# Fitting a helical minibinder to PilT

A surface that mixes oily and charged side chains poses a double problem: a binder must cover the nonpolar groups without leaving nearby charges stranded. The site considered here, formed by helices and loops of the twitching motility protein PilT from Verrucomicrobiota, is such a surface. All structures and outcomes below are computed, and none has been measured.

Target sequence, possibly a single domain: MRLVIDTNILVSALRSSQGASRAVLNLLYENPQGFTPVLSVPLYHEYQDVLCRPGMVPIPRKDIMAFCRAFAAMSVHQPIYFLWRPQLPDPKDEMALELAVAAGADYIITHNISDFPITSHFGVTALTPGKFLSQIHIKTP

Starting binder, 68 residues: QEEEEEEEDEDEEEEEYKLFEELMRLLEGAVEKFDKERKSSEVSEEEIRRKGRKLFKLFMKLFDLRLQ

A model of the two together, with the target as the first chain:
């Protein structure tokens, strides 16, 4: 499965070691055969921009940059070659949907499912991290 | 005379902090080395991602030690 990880998931995962957002990130290296994150240049820059905002996450900038590089290293990189006509109200949600469509992703993992009302039209499902984990029947050891 | 004494709690805390900083420095070096290998373009995409997953796992574990 290919996943688009919305920026708000990374924020939550870096604010707490407990919870569904962190469990989704752990899954990406614990079960790499089943789950692959996809990434575009615009989304990667959004990760850096948002995570580096003052007070957003409790880590120094150099560690944020190391996190982003490590996350990018394990991701499939999808180039974006075409003009995307706006489908969503928020331009940053457009970025996630555009990537998901271009990469053939199965899911967008986000806290804000309501930001993606038309994803099924493109064969993409928006899920919260908790709902995603529940759907794939991940068990804690 | 050598009355240099280490307060047990303060010395242990300083030693733990030095260990954590050393581990973070080693992680930073590994990420830089991996980035150079990625740019060489001689390594397969899957091998790059496999190494990336190892680095990401290491980052998350060290990060949790710092913030726990």
């Amino acid at each position: 499965m290919r996943l688009v990880i919305d920026t708000n998931i990374l924020v939550s995962a870096l604010r707490s070691s407990q919870g569904a957002s962190r469990a989704v990130l752990n899954l990406l290296y614990e079960n790499p055969q089943g789950f692959t994150p996809v990434l575009s240049v615009p989304l990667y820059h959004e990760y850096q921009d948002v995570l580096c905002r003052p007070g957003m996450v409790p880590i120094p900038r150099k560690d944020i940059m190391a996190f982003c590089r490590a996350f990018a290293a394990m991701s499939v990189h999808q180039p974006i070659y075409f003009l995307w006509r706006p489908q969503l109200p928020d331009p940053k949600d457009e970025m996630a949907l555009e990537l998901a469509v271009a990469a053939g992703a199965d899911y967008i993992i986000t806290h804000n499912i309501s930001d993606f009302p038309i994803t099924s039209h493109f064969g993409v499902t928006a899920l919260t991290p908790g709902k995603f984990l529940s759907q794939i029947h991940i068990k804690t050891p | 005379q050598e009355e240099e004494e280490e307060e047990e709690d303060e010395d242990e805390e300083e030693e733990e902090y030095k260990l954590f900083e050393e581990l973070m420095r080693l992680l930073e070096g590994a990420v830089e080395k991996f980035d150079k290998e990625r740019k060489s373009s001689e390594v397969s995409e899957e091998e790059i991602r496999r190494k990336g997953r190892k680095l990401f796992k290491l980052f998350m574990k060290l990060f949790d030690l710092r913030l726990q």

The binder presents two helices. On helix 1, its Asp35 forms a salt bridge with target Arg69. On helix 2, its Phe56 lies against target Leu25, Tyr29, Phe67, Ala70, Phe71 and Met74, and its Asp64 pairs with target Arg22. Every substitution is made in the binder, and each mutant is built from and compared with the running best, initially this design.

## Helix 2 and the nonpolar patch

I48W/G52F is predicted to bind far worse and is discarded. Binder Ile48 only grazes target Ala73, and binder Gly52 sits lightly against target Ala70, Ala73 and Met74. The mutant has no reliable pose. Two large rings may overcrowd this space, but their effects cannot be separated.

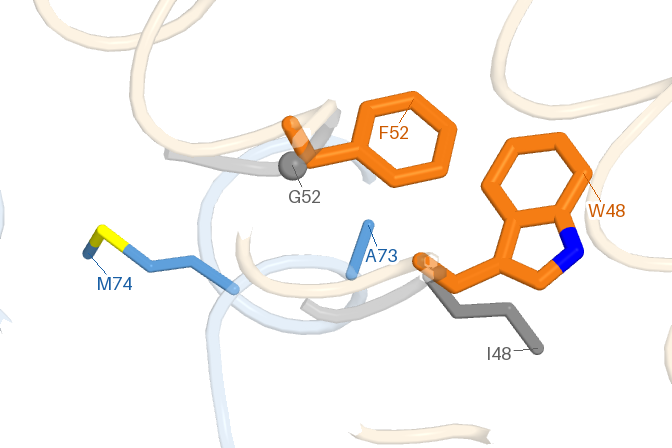
I48W/G52F near target Ala73 and Met74, with old side chains gray, new ones orange and target residues blue. In every panel, a dashed line is a polar contact in that particular model; the discussion ignores those that don't recur across predictions.

With G52F/F59Y, the modelled interaction gets weaker. Binder Phe59 originally rests on target Asp63, Ala66 and Phe67, but again the mutant cannot be placed with confidence. Phe52, common to both mutants so far, is the natural suspect.

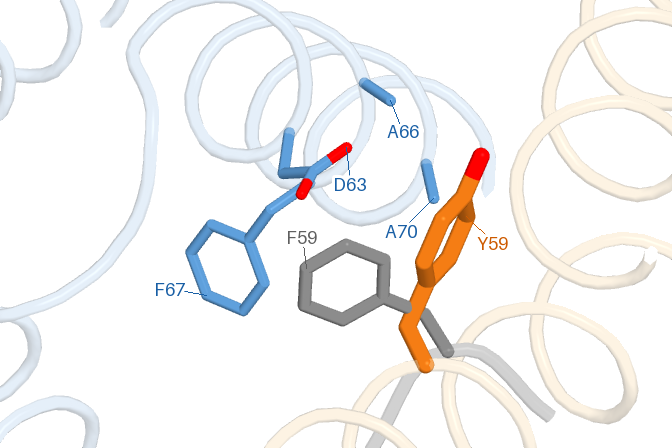
F59Y beside target Asp63, Ala66, Phe67 and Ala70.

D35E/F59Y is predicted to be neutral, so the starting design stays. Binder Glu35 touches target Arg69 without the former salt bridge, while the new Tyr59 keeps target Phe67 and hydrogen-bonds to the backbone of target Asp63. Tyrosine can evidently fit here, which strengthens the case against Phe52.

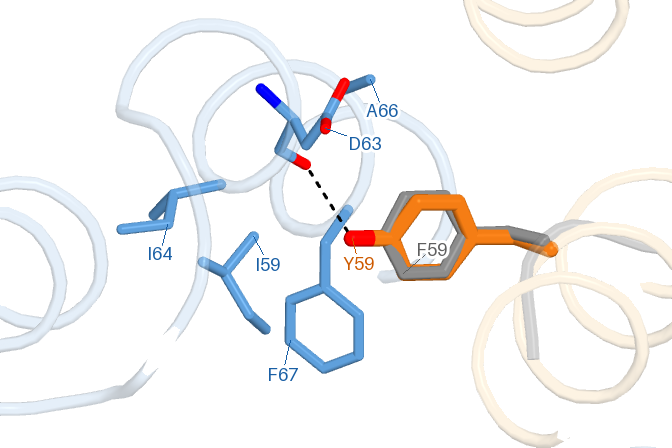
F59Y among target Ile59, Asp63, Ile64, Ala66 and Phe67.

R49M/R53V leaves predicted binding about the same and is not kept. Binder position 49 retains target Val76 and position 53 retains target Tyr29 and Pro32, though both lose target Met74. The arginines probably contribute through their hydrocarbon stems more than their charges.

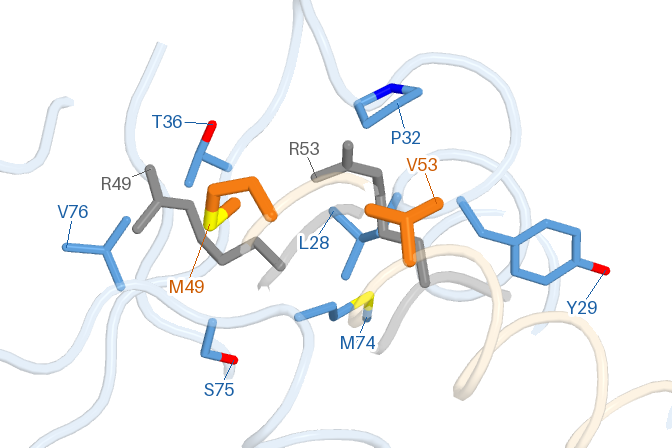
R49M/R53V near target Tyr29, Pro32, Met74 and Val76.

G52V/F56L is also expected to make little difference and is set aside. The binder's Val52 packs against target Ala70, Ala73 and Met74, so this position has room for a modest side chain. Its Leu56 keeps target Tyr29, Phe67 and Met74 but gives up Leu25, Ala70 and Phe71. A gain at one position may offset a loss at the other.

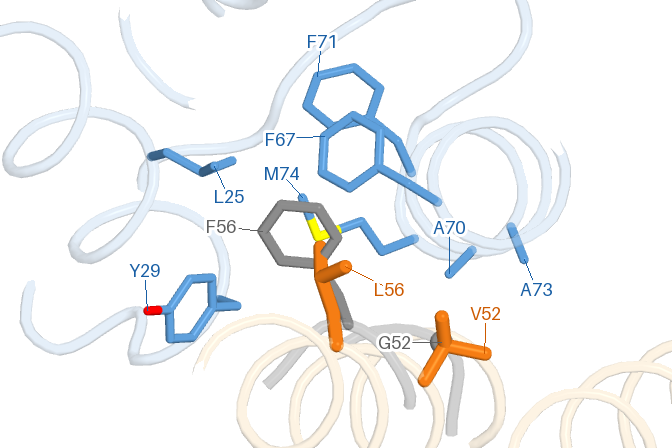
G52V/F56L against target Leu25, Tyr29, Phe67, Ala70, Phe71, Ala73 and Met74.

M60L/R66I is predicted to bind better and becomes the running best. Binder Met60 touches target Arg22 and Phe67; leucine keeps these and adds target Leu25 and Tyr29. At binder position 66, an arginine with no lasting contact gives way to an isoleucine that brushes target Pro58 and Ile59. Branched leucine plausibly fills the patch more fully, although either substitution could contribute.

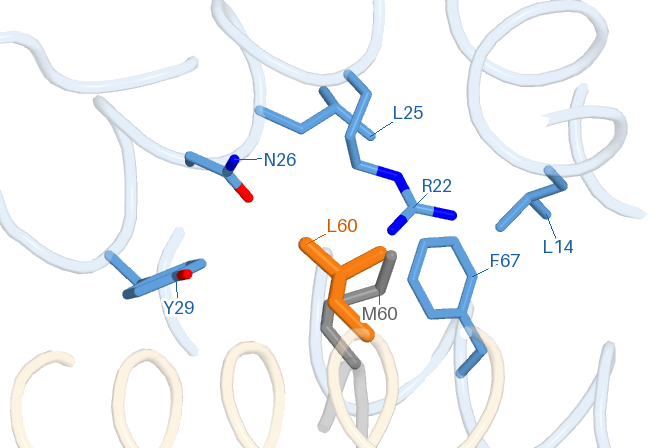
M60L near target Arg22, Leu25, Tyr29 and Phe67.

R53T/K57F is expected to hurt and is dropped. Binder Thr53 loses the arginine's contact with target Asn31. Binder Phe57 spreads over target Leu25, Asn26, Leu28 and Tyr29, but forfeits the lysine's salt bridge to target Glu30. Meanwhile, binder Phe56 loses target Tyr29 and binder Leu60 loses target Leu25, suggesting that the new ring gains packing at its neighbors' expense.

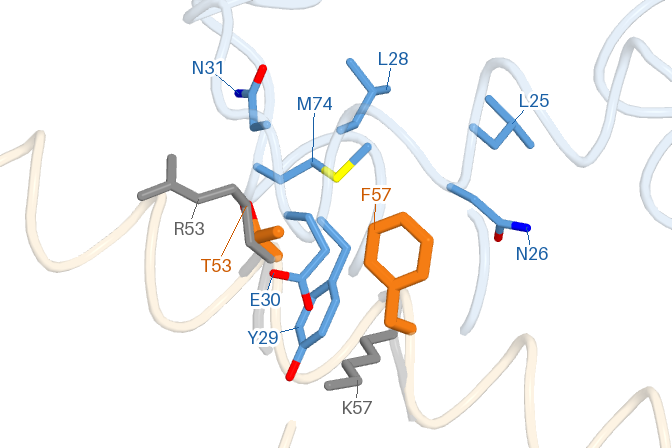
R53T/K57F beside target Leu25, Asn26, Leu28, Tyr29, Glu30, Asn31 and Met74.

## Helix 1 and the charged rim

With E28L/D64N, the modelled interaction gets stronger, and this mutant is the new running best. Binder Glu28 forms a salt bridge with target Lys62 but also lies near the like charge of target Asp63; leucine simply packs on Lys62. Binder Asn64 replaces the salt bridge to target Arg22 with a hydrogen bond and stays against target Ser17. Relief of repulsion, or the lower cost of stripping water from uncharged groups, may outweigh the lost ion pairs.

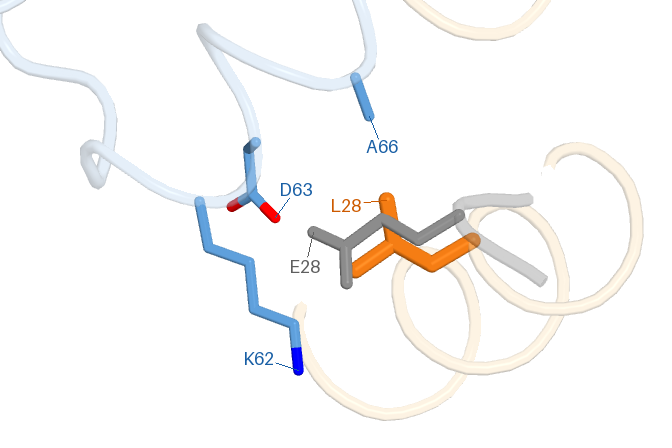
E28L next to target Lys62, Asp63 and Ala66.

M24Q/F34Y is predicted to be deleterious and is not kept. Binder Met24 packs on target Asp63, whereas glutamine hydrogen-bonds to both that residue and target Lys62. Binder position 34 touches target Ala73 with either ring. The contacts do not readily explain the decline, though the new polar groups may cost more to bury than they repay.

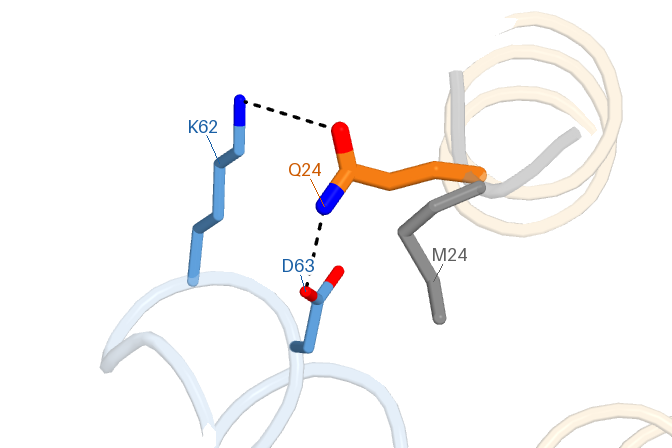
M24Q facing target Lys62 and Asp63.

L28F/L55R is expected to hurt greatly and is discarded. Binder Phe28 loses the leucine's contact with target Lys62, while position 55 still only skims target Ala70. Binder Met24, Phe34 and Asp35 also lose their respective partners, target Asp63, Ala73 and Arg69. Either the bulky ring or the new charge may displace helix 1.

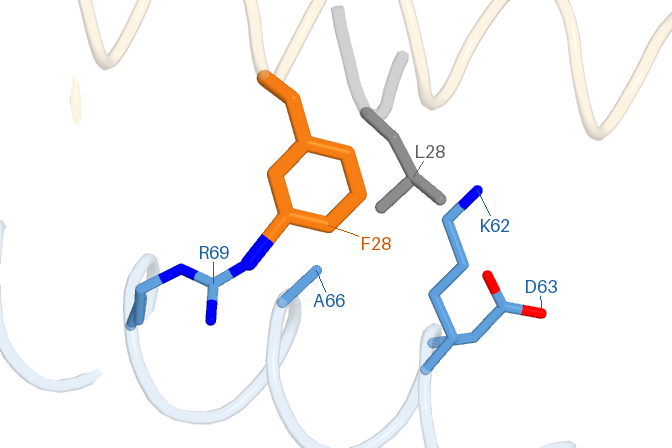
L28F near target Lys62, Asp63, Ala66 and Arg69.

## The center and its margins

F56D/K57R is predicted to bind much worse and is dropped. Binder Phe56 fills the nonpolar patch and binder Lys57 leans on target Tyr29; the mutant yields no dependable pose. Lysine to arginine is conservative, so the likelier cause is a carboxylate placed among oily side chains.

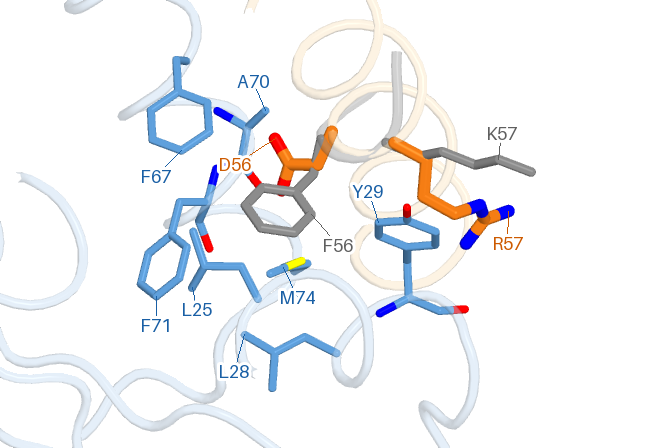
F56D/K57R laid onto the earlier design's pose, near target Leu25, Tyr29, Phe67, Phe71 and Met74.

For Y17R/I48F, the modelled interaction gets weaker, leaving the running best unchanged. Binder Arg17 loses the tyrosine's faint contact with target Pro60, while binder Phe48 presses more fully on target Ala73 than isoleucine does. These small shifts offer no clear explanation.

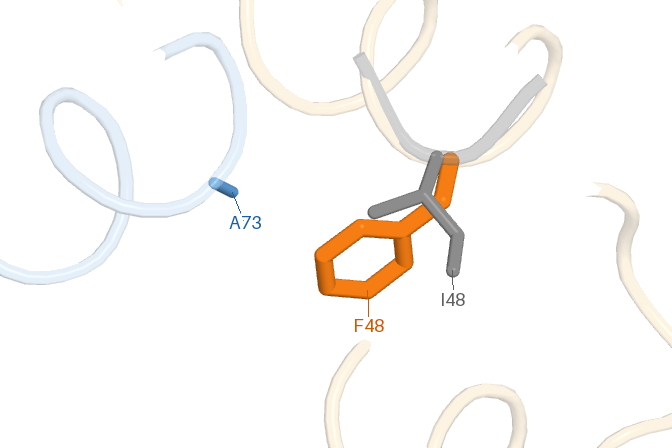
I48F beside target Ala73.

I48M/K61Q is predicted to be neutral and is not kept. Binder Met48 grazes target Ala73 as isoleucine does, and binder Gln61 loses the lysine's slight touch on target Tyr29. Both positions appear marginal to the interface.

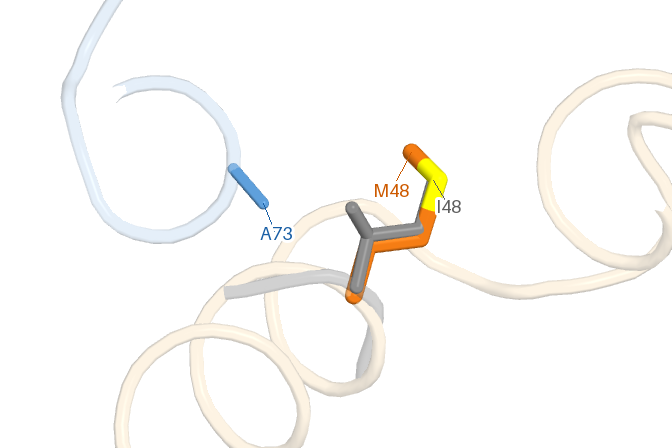
I48M beside target Ala73.

## Toward the ends of the binder

F20Y/L67V is predicted to be beneficial and becomes the running best. Binder Phe20 hardly reaches target Asp63, but tyrosine's hydroxyl can donate a hydrogen bond to it. In the binder's tail, Val67 trades the leucine's contacts with target Leu14 and Arg15 for Ser17 and Ile59, keeping Ser16 and Pro58. The hydrogen bond, a snugger fit against the loops, or both could account for the gain.

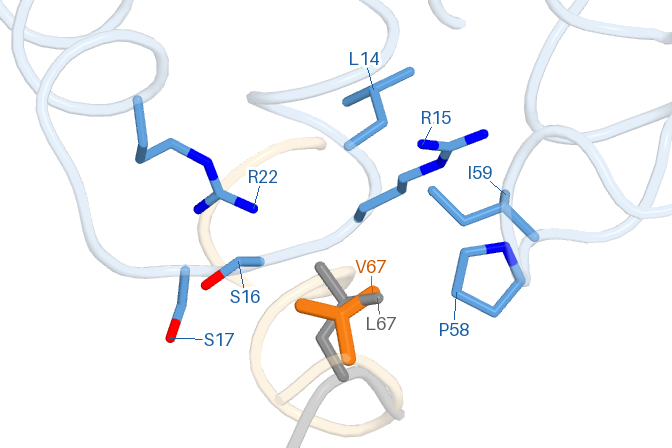
L67V among target Leu14, Arg15, Ser16, Ser17, Arg22, Pro58 and Ile59.

After G52A/Q68N, predicted binding is essentially unchanged, and the running best stands. Binder Ala52 packs on target Ala73 and Met74, again showing room for a small side chain. Binder Asn68 adds target Ser16 to the backbone hydrogen bonding that glutamine makes with target Ser17, without evident benefit.

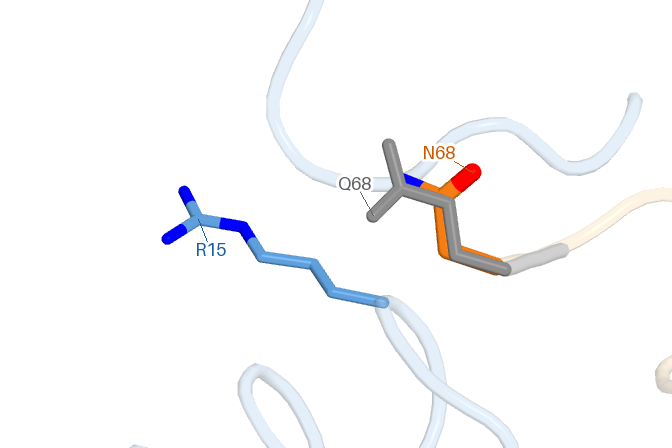
Q68N near target Arg15.

D11E/L26I is expected neither to help nor to hurt and is not kept. Neither binder position makes lasting contact with the target before or after, so conservative changes there plausibly matter little.

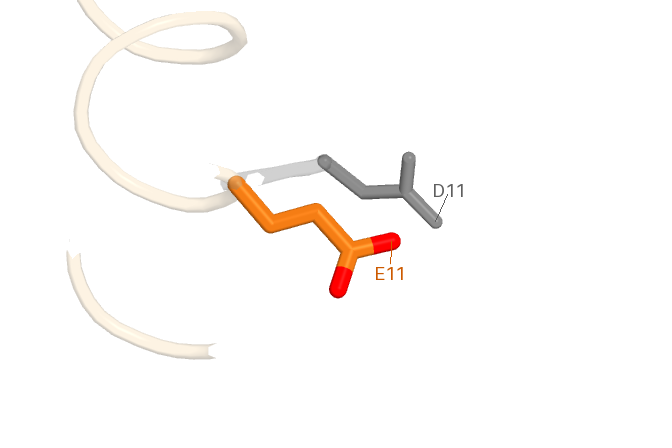
D11E, with no target residue close enough to be drawn.

## The resulting interface

The best design overall carries F20Y/E28L/M60L/D64N/R66I/L67V. It has a confidently modelled interface and is predicted to bind far better than the starting design.

Final binder: QEEEEEEEDEDEEEEEYKLYEELMRLLLGAVEKFDKERKSSEVSEEEIRRKGRKLFKLFLKLFNLIVQ

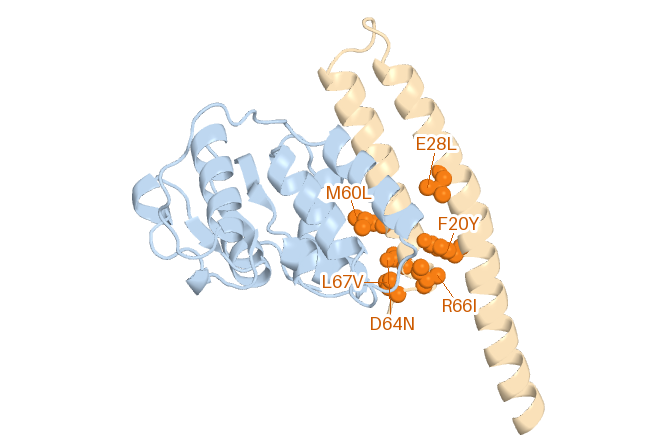
The final complex, with the target pale blue, the binder pale orange and side chains that differ from the start as orange spheres.

The predictions favor a nonpolar stripe along binder helix 2. Phe56 and Leu60 cover target Leu25, Tyr29 and Phe67, with Phe59 and Phe63 extending the stripe toward target Ala66 and Ile59. Compact, branched residues at binder positions 66 and 67 suit the target's loops.

At the rim, they favor uncharged partners in the binder: Tyr20 donating a hydrogen bond to target Asp63, Leu28 against target Lys62, and Asn64 hydrogen-bonding to target Arg22. Binder Asp35 retains its salt bridge to target Arg69.

They disfavor charge at binder position 56, large rings at 48 and 52, and aromatics at 28 or 57 that may disturb neighboring contacts. Because substitutions come in pairs, these assignments remain inferences. Overall, the models favor close nonpolar packing at the center and selective polar contacts around it.